# A Minibinder for a Kitasatospora Phosphopantetheine Binding Protein

The target is a phosphopantetheine binding protein from Kitasatospora.

Target sequence: MQTTDTLARTVHETWAAALGHDRFNDDDYFFSVGGTSLSALKVAARLTAALGRQVPVRLIFTCQTVSALTAALAQPN

Starting binder sequence: SSEELAKELIERAREKAISLGLSKEKVEKVVNELKAGVDIIKEEIDDEKERKRFIRNVYPFFIEQVIFIIANQ

Predicted complex (target, then binder):
């Protein structure tokens, strides 16, 4: 069962994997906590595989936080 | 194949960077970053059809960002 809480945890874990650390909260800006273009690509690719639907790397640049990205991904098509 | 598509896109990006007047050093930085991106995609997406689709639809934006960032260094 997909819930917003479950999705947020998935997004958070994906960020931690891409950044190589978990010293951030869901309102921190990706690029302020060590994000790079390569790590943003890794987030998009990993979420694509985990969610079974394509996640544009553009969303990492525009949403910038776990909370905002989760909200964007929670929307139906 | 997804690898053939990625190679094609990287060569187009090399040509684009050259046409924009980037130094030889910057062009190589672009290409190396793009290759690192392909390695990440291969690591994260196992399914060949999904990987090819991601490279076709998502990866081009990453290419544009890499060129932009390096061009402005």

All structures and outcomes described here are computed predictions, and none has been verified by measurement.

## Helix 1 and the region around the loop

The first variant carries E11K, a charge reversal on binder helix 1, where E11 has no lasting contact with the target. Set against the starting design, its predicted binding is indistinguishable. K11 makes no steady contact either, which suggests that the position is too remote for its charge to matter. The starting design remains the incumbent, the best design so far and the one on which the next edit is made.

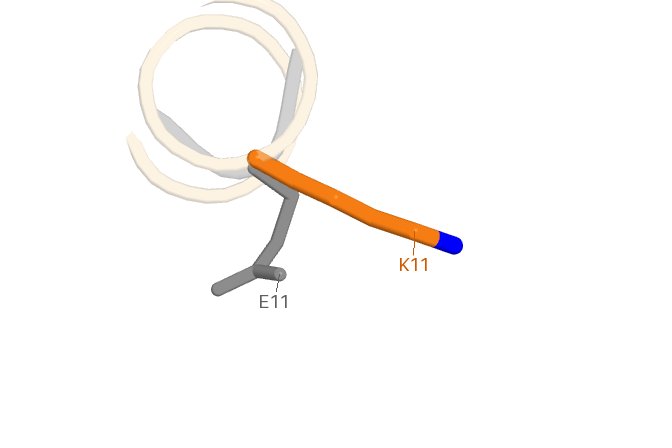
E11K is shown with the old side chain in gray and the new one in orange; target residues, blue in close-ups, are too distant to appear here. These views use one predicted model apiece and draw its polar contacts as dashes; the text goes by what most predictions agree on, which may be fewer bonds.

E50A shortens a glutamate on binder helix 3 that rests against target T48. In this variant, the interaction with the target is predicted to be strengthened, and the edit is carried forward.

A50 itself has no steady contact, but the interface shifts around it. Binder N57 now packs against target Q54 and binder Y59 reaches target L41, while binder V58 leaves target Q54 and P56, and binder F62 leaves target L38. A plausible reading is that a long, charged side chain is a liability here, since a carboxylate gives up favorable contact with water when pressed against an uncharged surface.

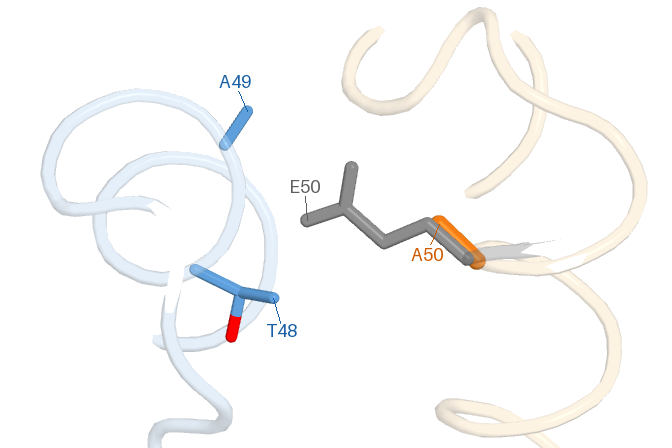
E50A is shown beside target T48 and A49.

E44R reverses a charge on binder helix 2. E44 lies against target K42, A45 and R46, and forms a salt bridge with R46. Think of this edit as a large downgrade to predicted binding; the incumbent keeps E44.

The variant cannot be placed on the target with confidence, so its contacts cannot be described. The likely cause is electrostatic: arginine removes the acidic partner of target R46 and brings a positive charge to a patch that is already positive.

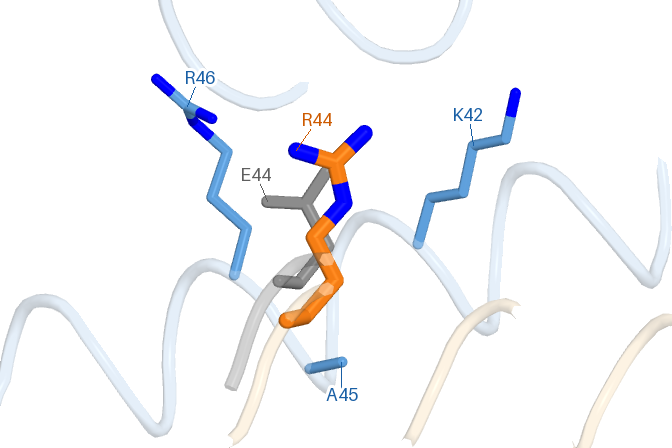
E44R is shown with target K42, A45 and R46.

D46K also exchanges an acid for a base, this time in the binder loop between helices 2 and 3, where D46 has no persistent target contact. Engineered into the incumbent, the edit tightens predicted binding, and it is retained alongside E50A.

K46 makes no steady contact of its own. Its neighbor I45 gains target T48, and binder V58 returns to target Q54 and P56, while the packing of binder N57 against target Q54 and of binder Y59 against target L41 disappears. The lysine may change how the loop sits, but the contacts do not establish a cause.

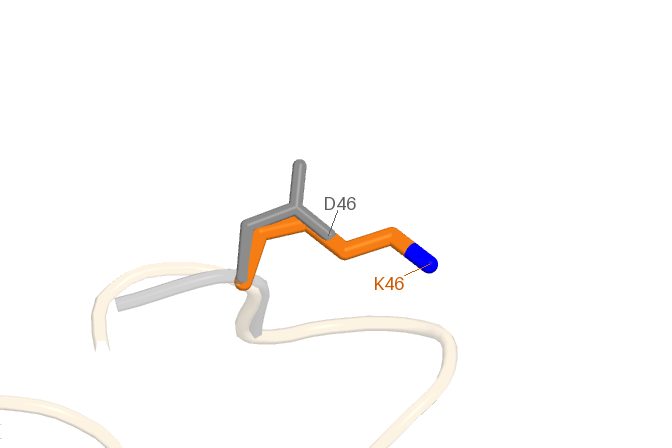
D46K is shown with no target residue near enough to be drawn.

## The binding face of helix 3

V58N puts a polar amide in place of a binder valine that touches target Q54, P56 and V57. Compared with the incumbent, the variant has superior modelled binding. It becomes the incumbent, now carrying E50A, D46K and V58N.

N58 still packs against target P56 and V57, and it adds a hydrogen bond to the backbone of V57. Although it gives up target Q54, other binder residues take up that contact: A50 and F54 form backbone hydrogen bonds to Q54, and R53 packs against it. The inference is that valine makes incomplete use of this stretch of the target, and that pairing with an exposed backbone group is one way to engage it more fully.

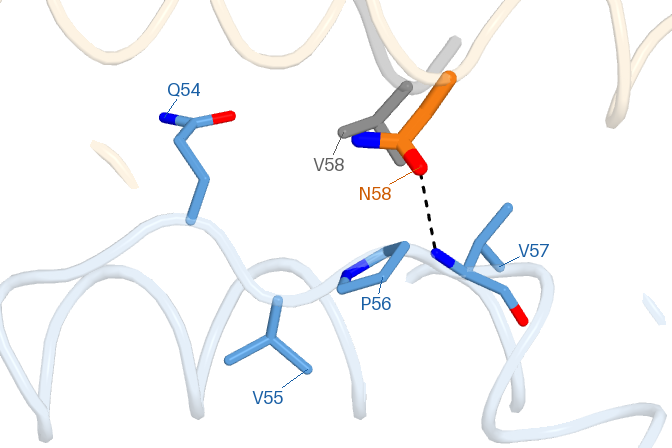
V58N is shown alongside target Q54, V55, P56 and V57.

Y59F removes the hydroxyl from binder Y59, which touches target L41 in the model of the current incumbent. In this variant, the predicted interaction is preserved, and because a tie does not displace the incumbent, Y59 stays. F59 has no steady contact with the target. The contact with target L41 has already come and gone in earlier variants, so it is probably marginal.

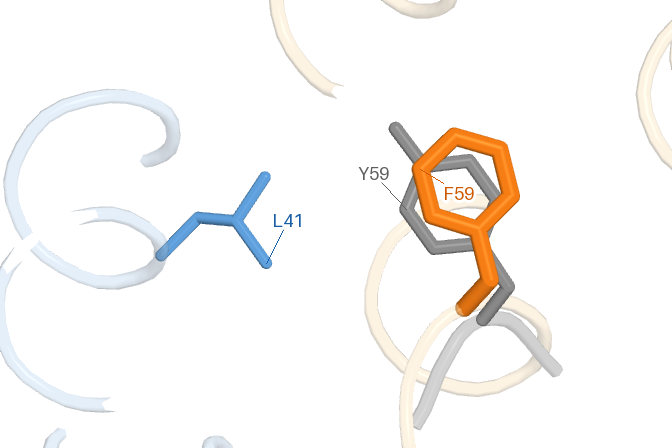
Y59F is shown near target L41.

F61Y adds a hydroxyl to binder F61, whose ring lies against target V57, R58 and the target's own F61. The edit is best regarded as neutral for predicted binding and is not kept. Y61 touches the same target residues. The aromatic ring common to both side chains probably does the packing, and the hydroxyl seems neither to help nor to obstruct it.

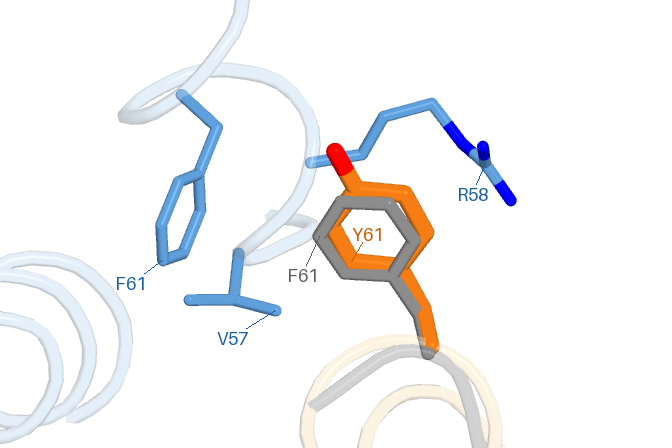
Binder edit F61Y is shown with target V57, R58 and F61.

R53L replaces a binder arginine that leans on target Q54 with a shorter, uncharged side chain. Built into the incumbent, it preserves computed binding, so R53 remains. L53 also rests against target Q54, suggesting that this contact needs only the hydrocarbon portion of a side chain and owes little to the positive charge.

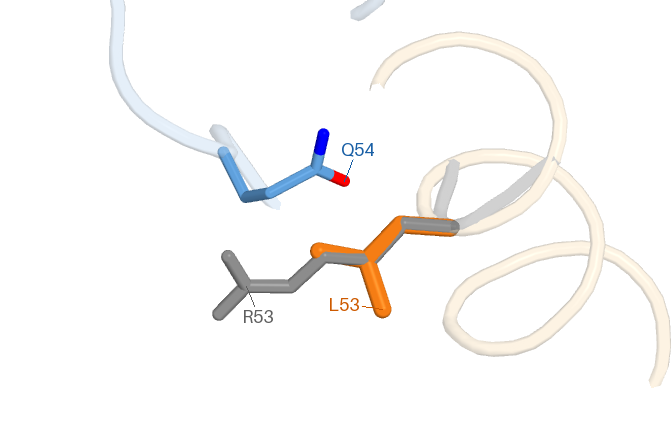
R53L is shown beside target Q54.

## Helix 2 and its neighbors

E33M exchanges an acid for a flexible, nonpolar residue on binder helix 2, where E33 touches target L38. When the variant is set against the incumbent, their predicted binding cannot be told apart, and the edit is dropped. M33 keeps the contact with target L38. Methionine would seem the more natural partner for a leucine, but the site may be too exposed for extra hydrophobicity to pay.

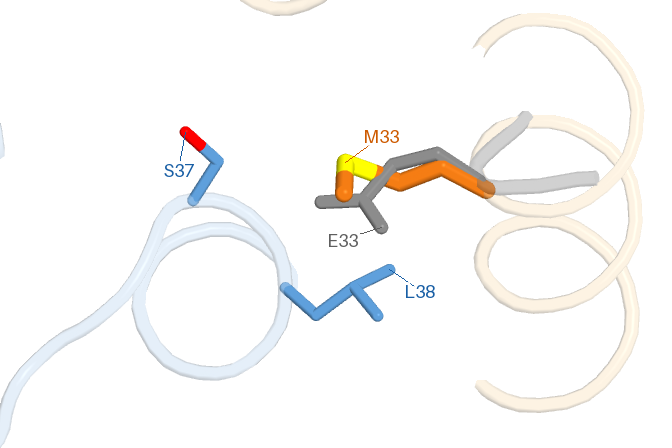
E33M is shown with target S37 and L38.

R12K swaps one basic residue for another on binder helix 1, at a position with no stable target contact. The modelled interaction is maintained in this variant, and the incumbent stands. K12 likewise forms no steady contact. With the charge conserved and the site away from the target, there is probably little for the edit to change.

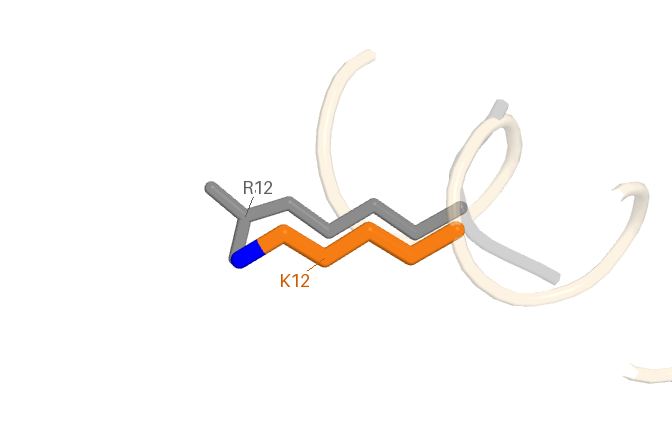
R12K is shown with no target residue within drawing range.

G37V introduces a branched side chain on binder helix 2, where G37 only grazes target L38 and L41. This edit amounts to a severe downgrade in predicted binding, and G37 is retained.

V37 packs against target L41. Binder I40 also gains target L41 and binder N57 forms a hydrogen bond to target Q54, while binder Y59 loses target L41. New contacts evidently need not mean a better fit. Glycine, having no side chain, probably lets helix 2 approach the target leucines closely, and valine may force the surfaces into a less favorable arrangement.

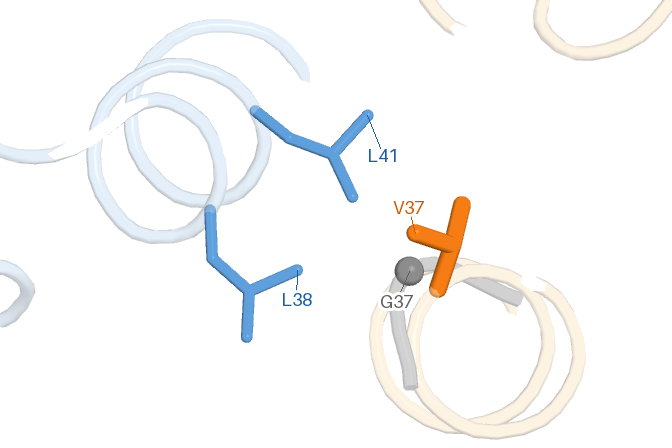
G37V is shown facing target L38 and L41.

A36M lengthens the adjacent binder residue, an alanine in contact with target L38. Introduced into the incumbent, it leaves expected binding about the same and is not adopted. M36 still touches target L38 and finds no further partner. In contrast to position 37, this site seems to have room for bulk, perhaps because a step of one residue around the helix directs the side chain toward solvent.

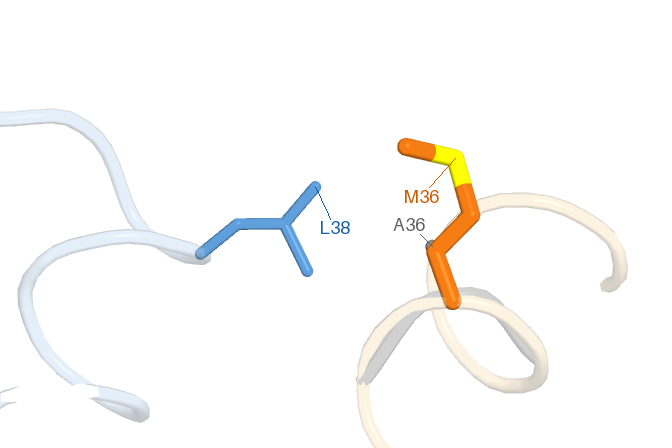
A36M is shown next to target L38.

I45W places a large aromatic ring in the binder loop, where I45 sits against target A45 and T48. Judged against the incumbent, the variant's predicted binding is inferior, so I45 stays.

W45 keeps those contacts and extends to target A49. Nearby, binder A50 and F54 lose their backbone hydrogen bonds to target Q54, although binder N57 gains a hydrogen bond to it. The indole may be too bulky for the shallow surface of the target helix, displacing the start of binder helix 3 and costing more than the added packing returns.

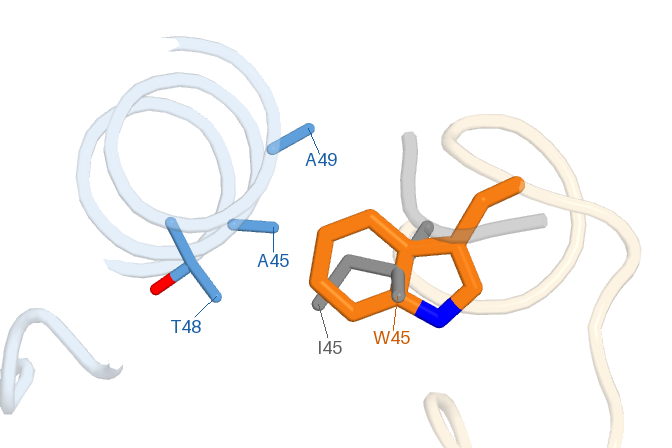
I45W is shown with target A45, T48 and A49.

I40L moves the branch point of a binder side chain that contacts target L38 and K42. In this variant, the interaction is predicted to hold steady, and the incumbent is unchanged. L40 meets the same partners. The target leucine and the hydrocarbon stem of the target lysine appear to accept either shape of medium-sized aliphatic residue.

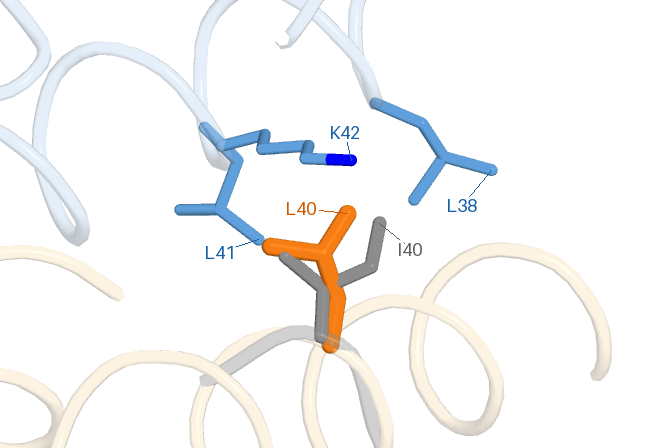
I40L is shown among target L38, L41 and K42.

E33H puts an imidazole ring in place of the binder glutamate beside target L38. Think of it as a neutral edit for modelled binding, with E33 staying in place. H33 touches target L38, just as glutamate and methionine do. Since such different side chains rank alike, position 33 is probably a tolerant edge of the interface.

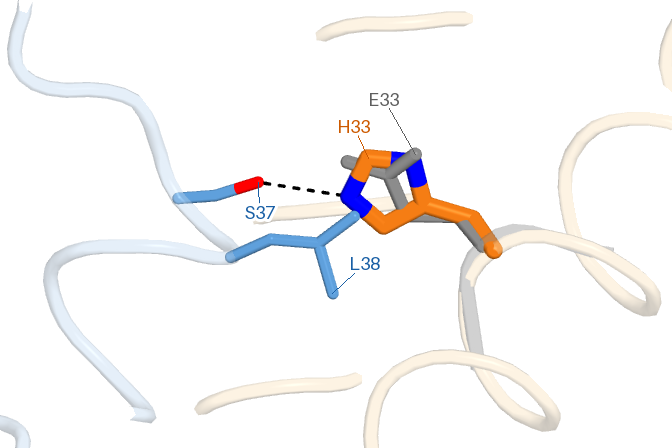
E33H is shown near target S37 and L38.

## Helix 3 opposite target Q54

A50V enlarges binder A50, which in the incumbent makes a backbone hydrogen bond to target Q54. Engineered into that design, the edit preserves predicted binding and is not carried forward. V50 makes the same bond. A backbone interaction needs no particular side chain, and there appears to be space for valine's extra methyl groups.

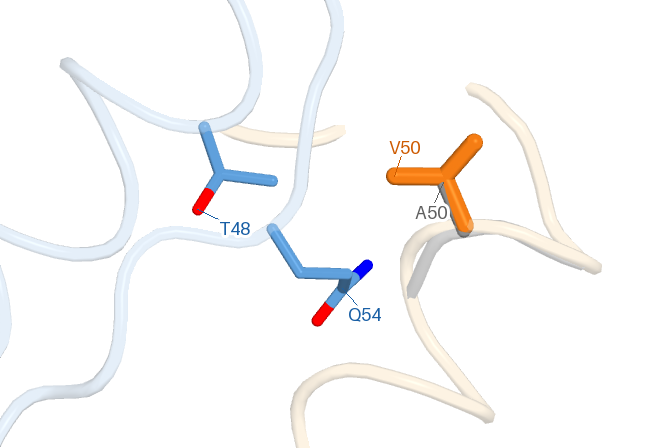
A50V is shown with target T48 and Q54.

A50G removes the side chain from the same binder alanine, whose backbone bonds to target Q54. Set against the incumbent, this variant is indistinguishable in computed binding, so A50 remains.

G50 only brushes target Q54, and binder F54 loses its backbone hydrogen bond to that residue. These bonds therefore seem dispensable, and their loss alone is unlikely to explain the I45W result. With glycine, alanine and valine ranking alike, the benefit of E50A is most simply attributed to removing the glutamate.

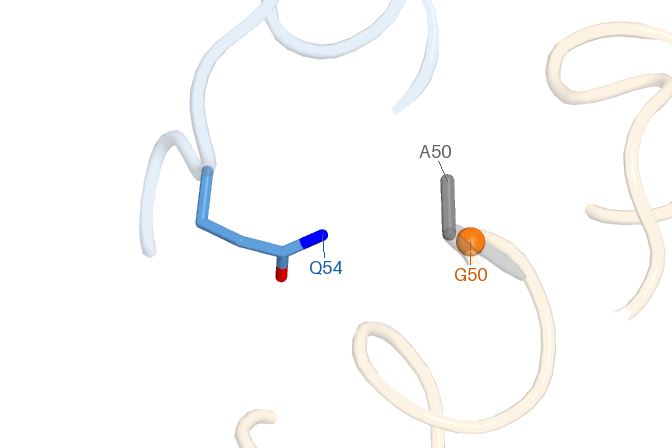
A50G is shown beside target Q54.

N58Y substitutes an aromatic ring for the binder asparagine that packs against target P56 and V57 and hydrogen bonds to the V57 backbone. The predicted interaction is preserved in this variant, and the incumbent keeps N58.

Y58 lacks the hydrogen bond but spreads across target Q54, V55, P56 and V57, while binder F54 gains contact with target V57. Broader packing plausibly compensates for the missing bond. Asparagine and tyrosine thus seem to offer different ways of engaging this stretch more fully than valine does.

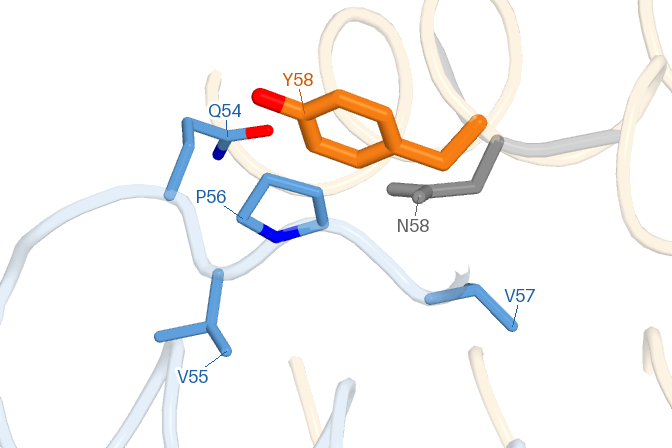
N58Y is shown along target Q54, V55, P56 and V57.

R53E reverses the charge of the binder arginine that rests on target Q54. It counts as a neutral edit for predicted binding and is not retained. E53 lies against target Q54, as arginine and leucine do. Charge probably matters little here because the partner is an uncharged glutamine, whereas binder position 44 faces basic residues.

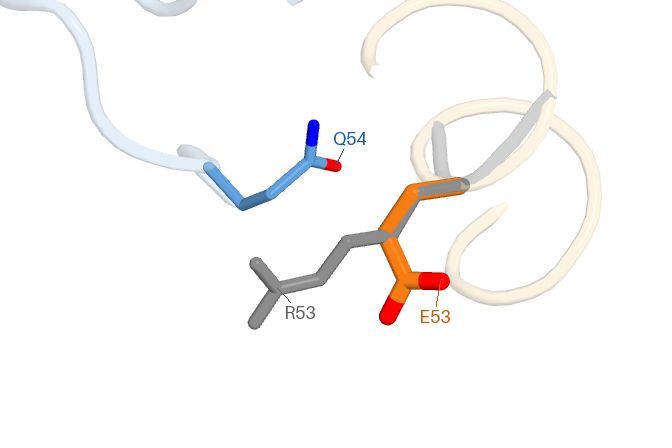
R53E is shown next to target Q54.

## The whole interface

The best design of the series carries D46K, E50A and V58N. Its predicted binding ranks far above that of the starting design, and its interface is modelled with confidence.

Final binder sequence: SSEELAKELIERAREKAISLGLSKEKVEKVVNELKAGVDIIKEEIKDEKARKRFIRNNYPFFIEQVIFIIANQ

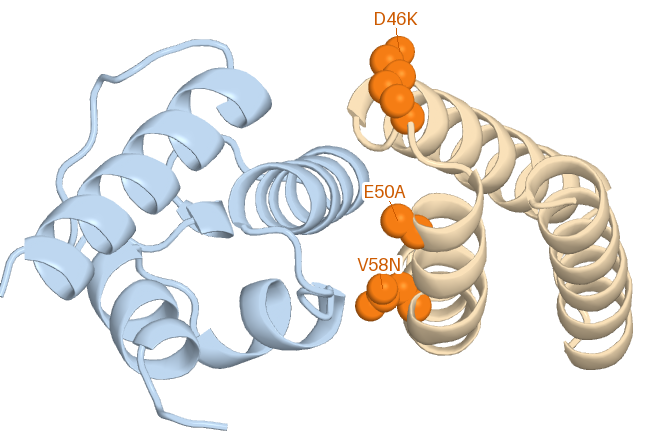
The final complex is shown with the target in pale blue, the binder in pale orange and the side chains that differ from the start as orange spheres.

The predictions favor a binder that covers the target's nonpolar surface with helices 2 and 3. Binder I41, F54 and F62 gather around target L41, with F54 also covering target A44, A45 and T48. These binder residues are never varied, so their importance is inferred from contacts alone. Beside them, binder position 40 accepts isoleucine or leucine against target L38 and K42, and binder position 61 accepts phenylalanine or tyrosine against target V57, R58 and F61.

The clearest predicted preferences in the binder are for glycine at 37, close to target L38 and L41, and glutamate at 44, paired with target R46. Position 45 does better with isoleucine than with tryptophan, and position 50 with a small, uncharged residue than with glutamate. Position 58 favors a side chain that either bonds to the backbone of target V57 or packs broadly along the target loop leading to it. Lysine is preferred to aspartate at binder position 46, for reasons the contacts leave open, while positions 11, 12, 33, 36, 53 and 59 tolerate the edits tried.

The predictions argue most strongly against placing a positive charge opposite target K42 and R46 or filling the space at binder position 37 with a branched side chain. They also disfavor a bulky ring at binder position 45, even though it touches more of the target.